Client: What is the target, and where does the binder sit?

Consultant: It is the sulfur carrier subunit of molybdopterin synthase from a Schekmanbacteria bacterium. The binder lies across several strands and loops, near the C-terminal tail. All structures and binding changes here are computed predictions, not experimental observations.

Client: These are the sequences.

Target: MTLKILYFAAIREKLGKKSEEITAREGETVGDLMKRLSEKYEIVAQMEKTLMVAVNKEYRDNSYLLKDGDEVALIPPVSGGQ

Starting binder: MDEDIEKMSEAEALVRFRKLVRDAVNNGKVSKEDFQLALRYGKRGVSLGKPDASVVDAYVDIIRSVYEKQNQ

The predicted pose of the binder on its target:
Amino acid sequence: MTLKILYFAAIREKLGKKSEEITAREGETVGDLMKRLSEKYEIVAQMEKTLMVAVNKEYRDNSYLLKDGDEVALIPPVSGGQ
Amino acid sequence: MDEDIEKMSEAEALVRFRKLVRDAVNNGKVSKEDFQLALRYGKRGVSLGKPDASVVDAYVDIIRSVYEKQNQ
């Protein structure tokens, strides 16, 4: 299945991209996806505990089962936290 | 009552905005009054020209979703 990942603020700046399409296995959760992105991108790993994740504009926790075509937003704090 | 949102600094507005959004997500519900305050605090923070407006918009989408789902 294919997911569209949306990046904002410091993440967008560090990665140099607003979004990314990635392939995911069936049965992948938000938590699984975040682990993969954290391993791929240091900025995501650094911010993982402060990020809020929205799927199709709704808050979802790590247990949420992703579906084909889901739009996953990694939303940092507005103030940038330390 | 929030006396002077218009006199509030960007940082103060964004702190209150984040708190309202976080509380709404944690509770799974939000009052109409608190939802409207979050919209005003988000708008105030963005109007000062410094925060990432797209981040504020993404948080507004989240709290709107909480408000709308609780009414179903």
């Amino acid at each position: 299945m294919t997911l569209k990942i949306l990046y904002f603020a410091a993440i967008r700046e560090k990665l140099g991209k607003k979004s990314e399409e990635i392939t995911a296995r069936e049965g992948e959760t938000v938590g699984d996806l975040m682990k993969r992105l954290s391993e791929k991108y240091e900025i995501v790993a650094q911010m993982e505990k402060t990020l809020m994740v929205a799927v199709n504009k709704e808050y979802r926790d790590n247990s949420y089962l992703l579906k084909d075509g889901d739009e996953v937003a990694l939303i940092p704090p507005v103030s940038g936290g330390q | 009552m929030d006396e002077d949102i218009e006199k509030m600094s960007e940082a103060e507005a964004l702190v209150r905005f984040r708190k309202l959004v976080r509380d709404a997500v944690n509770n799974g519900k939000v009052s109409k009054e608190d939802f409207q305050l979050a919209l005003r605090y988000g708008k105030r923070g963005v109007s000062l020209g410094k925060p990432d407006a797209s981040v504020v918009d993404a948080y507004v989408d989240i709290i709107r979703s909480v408000y709308e789902k609780q009414n179903q």

What touches what?

Consultant: The binder's fourth helix meets a nonpolar patch formed by the target's Phe8, Met52, Ile75, Pro76 and Val78, with Lys57 and Glu58 at its edge. The second helix reaches target Val78 and Tyr59. Each trial is compared with the parent, the best design so far.

Client: Suppose the first trial has D61E and I62Q. Would it be a poorer binder?

Consultant: Yes, a far poorer one, by prediction. In the parent's fourth helix, Asp61 rests against target Lys57, and Ile62 against target Met52 and Ala54. The variant has no reliable pose. Polar glutamine may suit that greasy spot badly, but the longer glutamate could also be responsible.

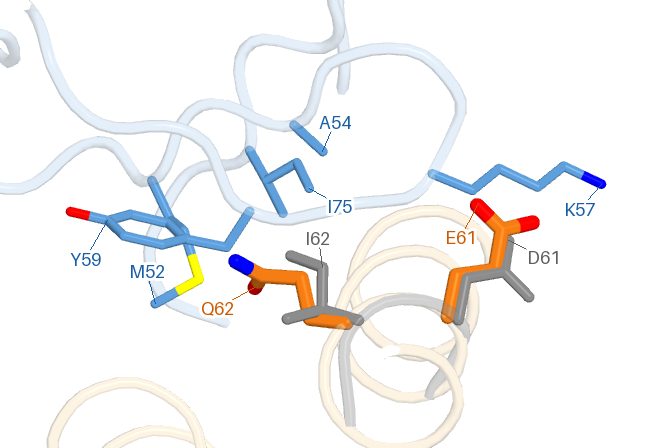
D61E and I62Q, laid onto the parent's pose near target Met52, Ala54 and Lys57, with old side chains gray, new ones orange and target residues blue. The close-ups each come from a single predicted structure, whose polar contacts are dashed; the text counts only contacts that most of the models share.

Client: Would R18Y with D61F make a stronger or weaker candidate?

Consultant: Much weaker, the model suggests, with no trustworthy placement. Binder Arg18, in the second helix, lies on target Val78. Phenylalanine at 61 removes a negative charge beside target Lys57, a plausible cost, though the two mutations cannot be separated.

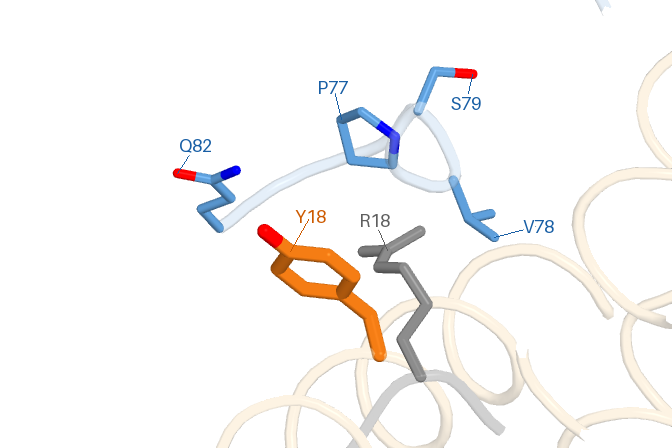
R18Y near target Pro77 and Val78.

Client: Can a variant with L14K, R18V and K69R out-bind the parent?

Consultant: No, it is predicted to fall short. Binder positions 14 and 18 still touch target Val78, but Arg69 trades lysine's salt bridge with target Glu58 for a hydrogen bond to the target's Tyr59 backbone. Binder Ala58 also leaves target Phe8. New packing by binder Val21 and Ile62 apparently fails to compensate.

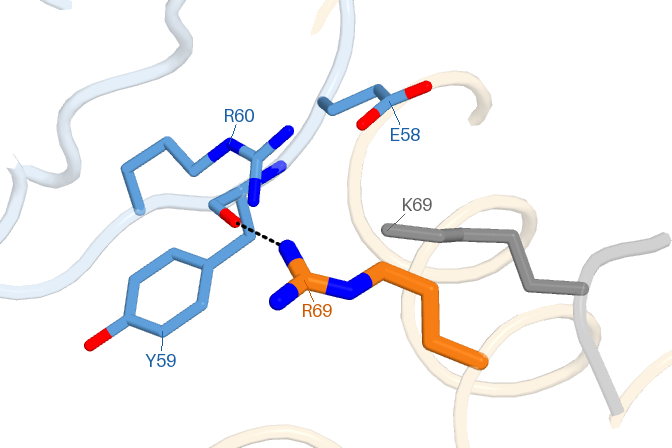
K69R near target Glu58, Tyr59 and Arg60.

Client: If I introduce V56I and S65N, what happens to binding?

Consultant: Predicted binding stays put. Binder position 56 only grazes target Val78 either way. Asn65 exchanges serine's contact with target Glu58 for a hydrogen bond to the Lys57 backbone, perhaps an even trade. The parent stays.

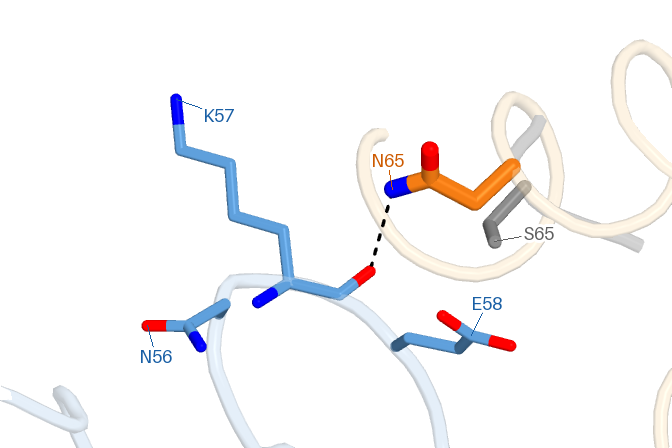
S65N near target Lys57 and Glu58.

Client: Compared with the parent, does R18Y with I62V improve binding?

Consultant: Yes, modelled binding improves, and this becomes the parent. Where arginine touched only Val78, Tyr18 spreads over the target's Pro77, Val78 and Gly81. Val62 keeps target Met52 but gives up Ala54. A flat ring plausibly suits the tail, though either mutation could supply the gain. This also casts suspicion on D61F in the earlier pairing.

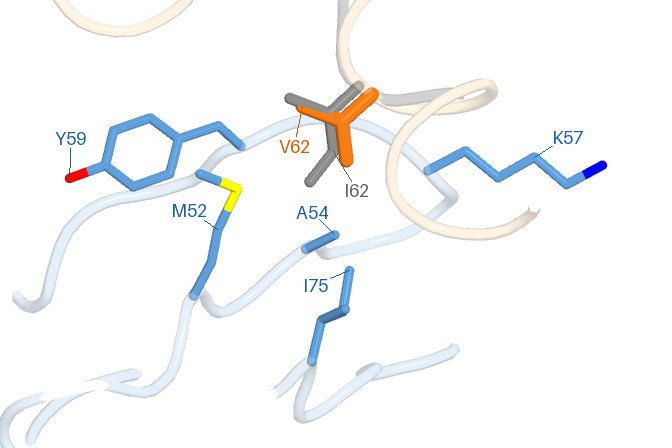
I62V near target Met52 and Ala54.

Client: Suppose Y18V and S65G were present. Would binding be poorer?

Consultant: Yes, far poorer in the prediction, with no dependable pose. Valine lacks the ring that covers the target's tail. Glycine removes the side chain with which binder Ser65 now hydrogen-bonds to target Glu58, and may loosen the fourth helix.

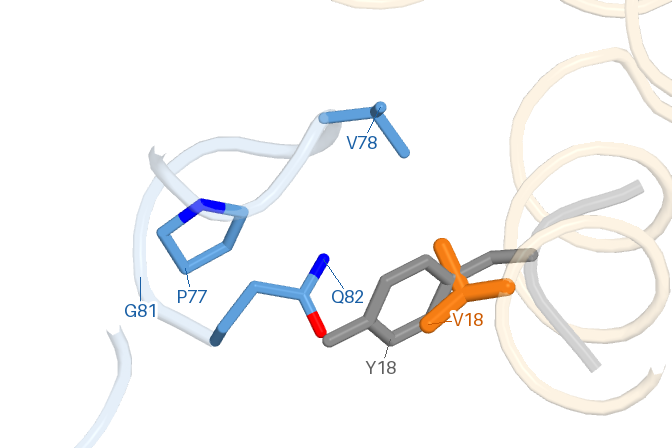
Y18V near target Pro77, Val78 and Gly81.

Client: Is the F17L and E68R variant stronger or weaker?

Consultant: Neither; it is computed to be equivalent, so the parent stands. Neither position steadily touches the target, before or after. Binder Tyr18 and Val21 gain target Met52, while binder Val55 and Tyr59 lose packing on Pro76, and a Tyr59 hydrogen bond moves from the target's Ile75 backbone to Val78. These shifts may cancel.

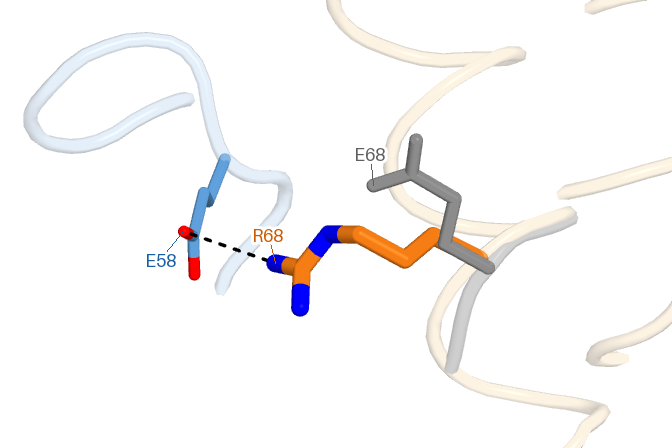
E68R near target Glu58, with the parent laid onto the new pose.

Client: Can R22I with K69Q out-bind the parent?

Consultant: No, it is predicted to fall far short, without a credible pose. Binder Arg22, in the second helix, has no lasting contact, and Lys69 sits near the similarly charged target Arg60. Removing that repulsion might seem helpful, so the contacts don't explain this loss.

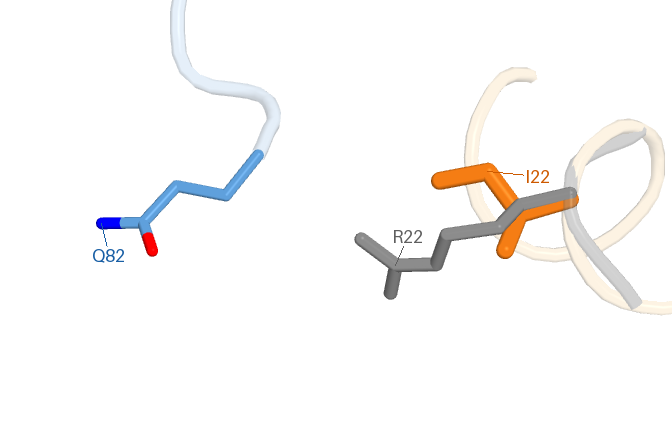
R22I near target Gln82, laid onto the parent's pose.

Client: What happens if I introduce L14F and D61Q?

Consultant: Expected binding drops sharply, and the placement becomes uncertain. Phenylalanine may crowd target Val78, where binder Leu14 rests, and glutamine removes the charge beside target Lys57. Every replacement of Asp61 has accompanied a large loss, even glutamate, so length may matter as well as charge. None is tested alone.

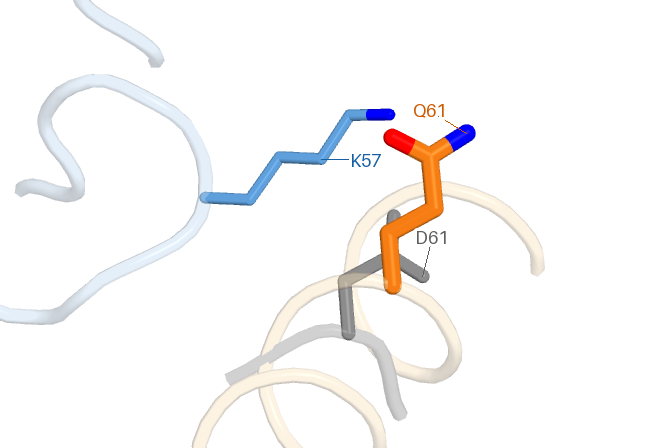
D61Q near target Lys57.

Client: Does Y18F with K69R improve on the parent?

Consultant: No, predicted binding declines greatly. Without the hydroxyl, Phe18 keeps target Pro77 but loses Val78 and Gly81, and binder Tyr59 also loses Val78. Arg69 forms a salt bridge with target Glu58 while staying near Arg60. A looser hold on the tail may outweigh that bridge.

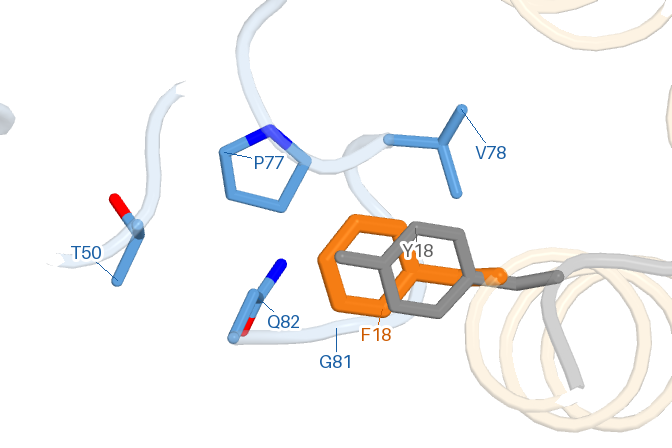
Y18F near target Pro77, Val78 and Gly81.

Client: Suppose we have M1G and R22M. Is that a poorer binder?

Consultant: No, a better one by prediction, and the new parent. The binder's first residue makes no stable contact either way. Met22 settles against target Met52, which arginine did not, and binder Leu14 gains target Gly80. A long, flexible nonpolar chain may reach where branched isoleucine could not, although M1G may contribute.

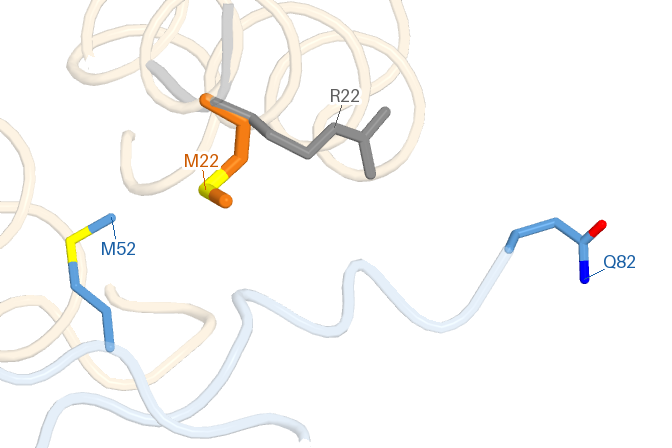
R22M near target Met52 and Gln82.

Client: Would D52E with K69R be stronger or weaker?

Consultant: Much weaker, it seems from the model, which finds no convincing pose. Binder Asp52 only brushes target Ala9, and arginine at 69 would keep a positive charge near target Arg60. The contacts offer little explanation, but K69R has now appeared repeatedly in losing variants.

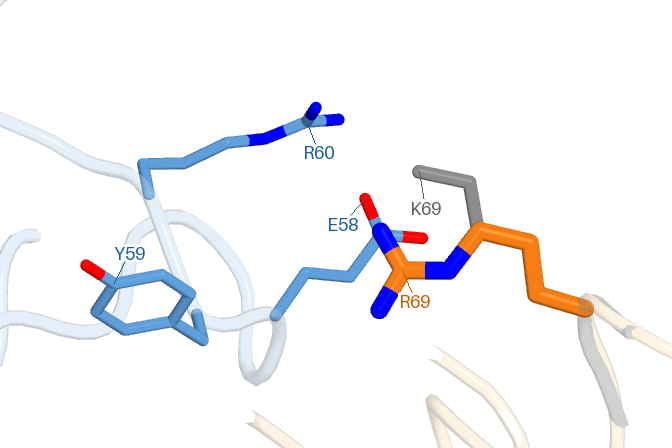
K69R near target Glu58 and Arg60, laid onto the parent's pose.

Client: Can S54D with E68R out-bind the parent?

Consultant: No, the prediction is a tie, and neither is kept. Asp54, in the fourth helix, retains serine's contact with target Phe8 and adds a salt bridge to Arg12. Position 68 still has no steady partner, and binder Leu14 loses target Gly80. An attractive charge pair need not bring a net gain.

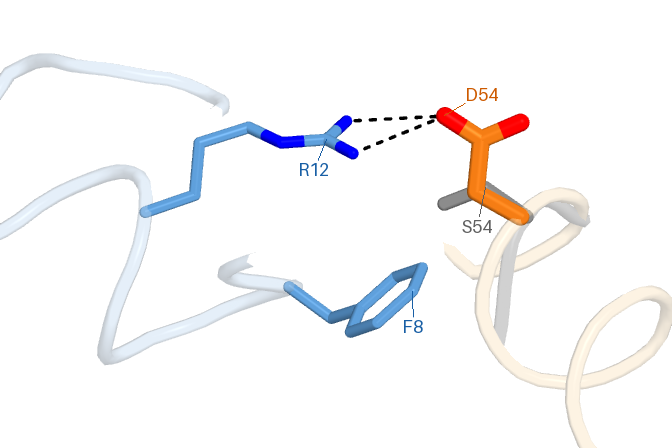
S54D near target Phe8 and Arg12.

Client: And if I introduce F17L with S54D?

Consultant: Computed binding decreases. The bridge to target Arg12 forms again, but binder Phe17 touches target Val78 in this parent, and leucine does not. Binder Tyr59 loses its packing on target Pro76 and its hydrogen bond to the Ile75 backbone, and Leu14 loses Gly80. F17L was tolerated earlier, so the ring may matter only once it reaches the target.

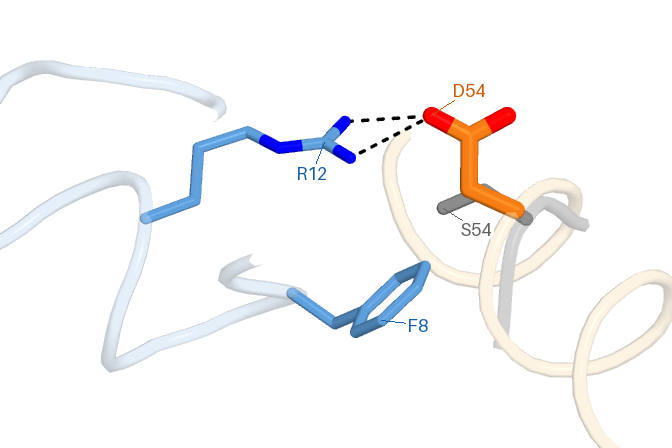
S54D beside target Phe8 and Arg12.

Client: Relative to the parent, do A58M and Y59F improve binding?

Consultant: No, modelled binding declines steeply, leaving no reliable pose. Binder Ala58 fits against target Phe8 and Ile75, where methionine may be too large. Binder Tyr59 lies on target Met52, Ile75, Pro76 and Val78, and hydrogen-bonds to the backbone of Ile75 and Pro76. Phenylalanine lacks the hydroxyl for those bonds.

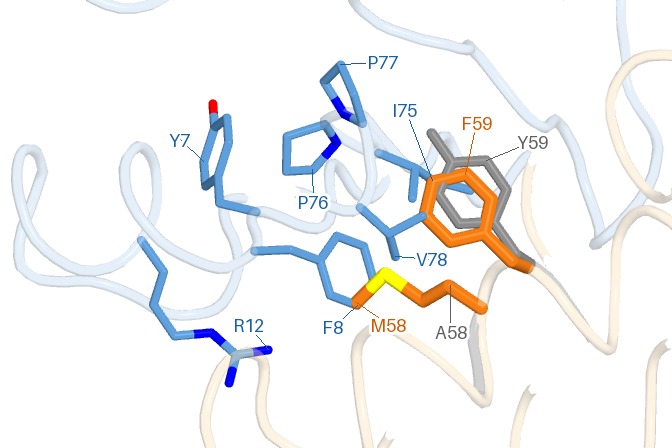
A58M and Y59F near target Phe8, Ile75 and Pro76, laid onto the parent's pose.

Client: Suppose S54D, I63L and E68R were present. Would the binder be poorer?

Consultant: No, it is predicted to be better, and all three carry forward. Asp54 again bridges to target Arg12, and binder Leu14 loses target Gly80. Since S54D with E68R only tied, I63L makes the difference in this combination. Neither isoleucine nor leucine there steadily touches the target, so leucine may help by stabilizing the fourth helix.

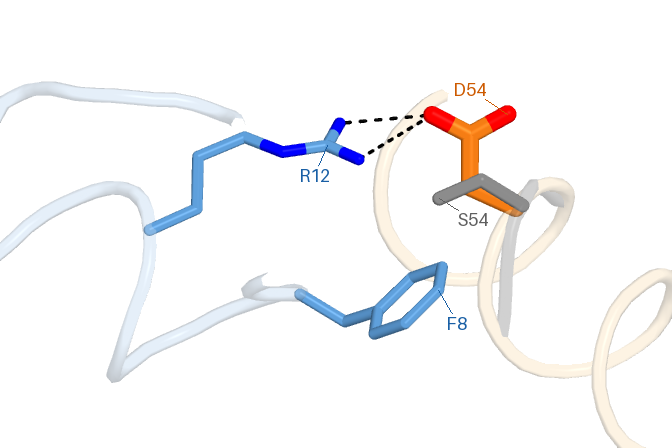
S54D with target Phe8 and Arg12.

Client: Is A13T with Q36D a stronger or weaker candidate?

Consultant: Far weaker, according to the prediction. These positions, in the binder's second and third helices, have no persistent target contact before or after, so the interface doesn't explain it. Threonine and aspartate both favor helices less than the residues they replace, which might unsettle the fold.

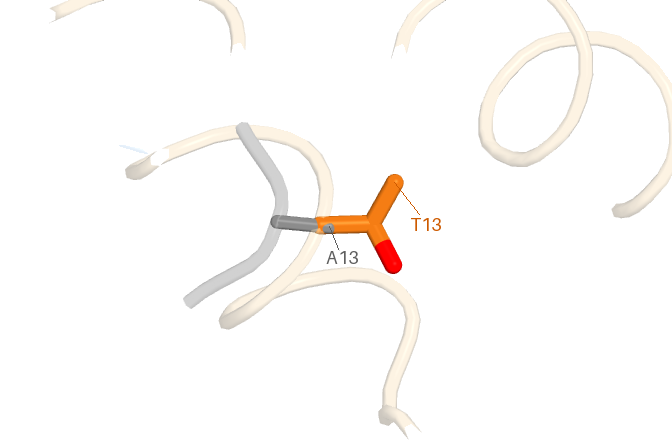
A13T, with no target residue close enough to be drawn.

Client: Can Y59D with S65D out-bind the parent?

Consultant: No, it falls far short in the model and has no dependable placement. Aspartate at 59 replaces the central ring with a charge facing nonpolar target residues. Binder Ser65 now hydrogen-bonds to the target's Lys57 backbone, and aspartate there might be repelled by nearby Glu58. Either could hurt.

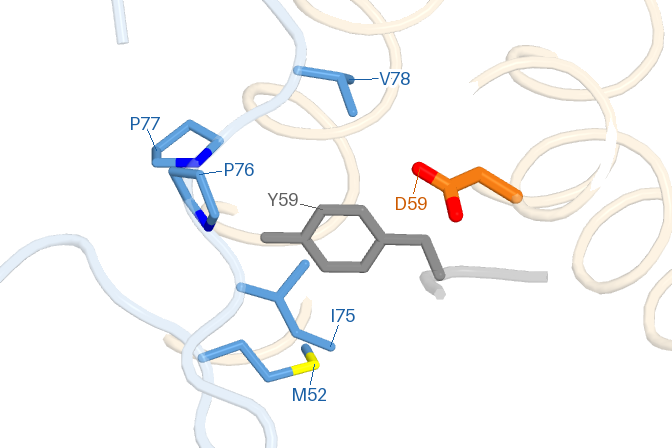
Y59D near target Met52, Ile75, Pro76 and Val78, laid onto the parent's pose.

Client: Which design is best overall?

Consultant: The one carrying M1G, R18Y, R22M, S54D, I62V, I63L and E68R. It has a confidently modelled interface and is predicted to bind far better than the start.

Final binder: GDEDIEKMSEAEALVRFYKLVMDAVNNGKVSKEDFQLALRYGKRGVSLGKPDADVVDAYVDVLRSVYRKQNQ

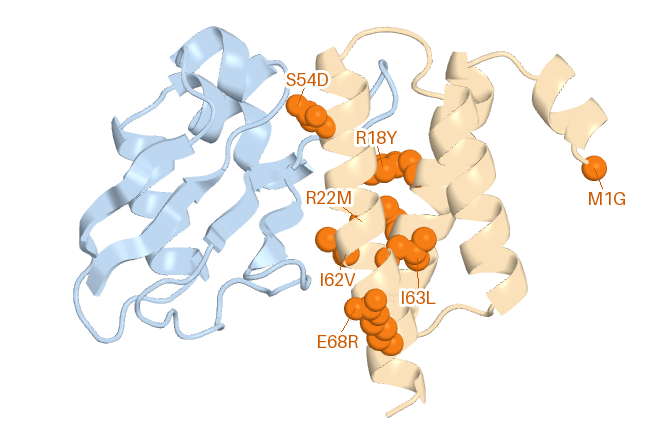
The final complex, with the target pale blue, the binder pale orange and side chains that differ from the start as orange spheres.

Client: So what does this target want?

Consultant: The predictions favor nonpolar coverage of its central patch, with polar partners around the rim. On the binder, that means Tyr59 for packing and backbone hydrogen bonds, small Ala58 against target Phe8 and Ile75, and Val55 beside it. Leu14, Phe17 and Tyr18 cover target Val78, while Met22, Val25 and Val62 cover target Met52.

At the rim, they favor keeping binder Asp61 by target Lys57, a small hydrogen-bonding residue at 65, and Lys69 by target Glu58. Binder Asp54 pairs with target Arg12 but shows no clear benefit itself, whereas Leu63 appears to help indirectly.

They discourage putting charge or polar groups into the patch, enlarging Ala58, removing either tyrosine's hydroxyl, replacing Asp61 or Lys69, and weakening the helices. Because the mutations come in combinations, most of these preferences remain inferences.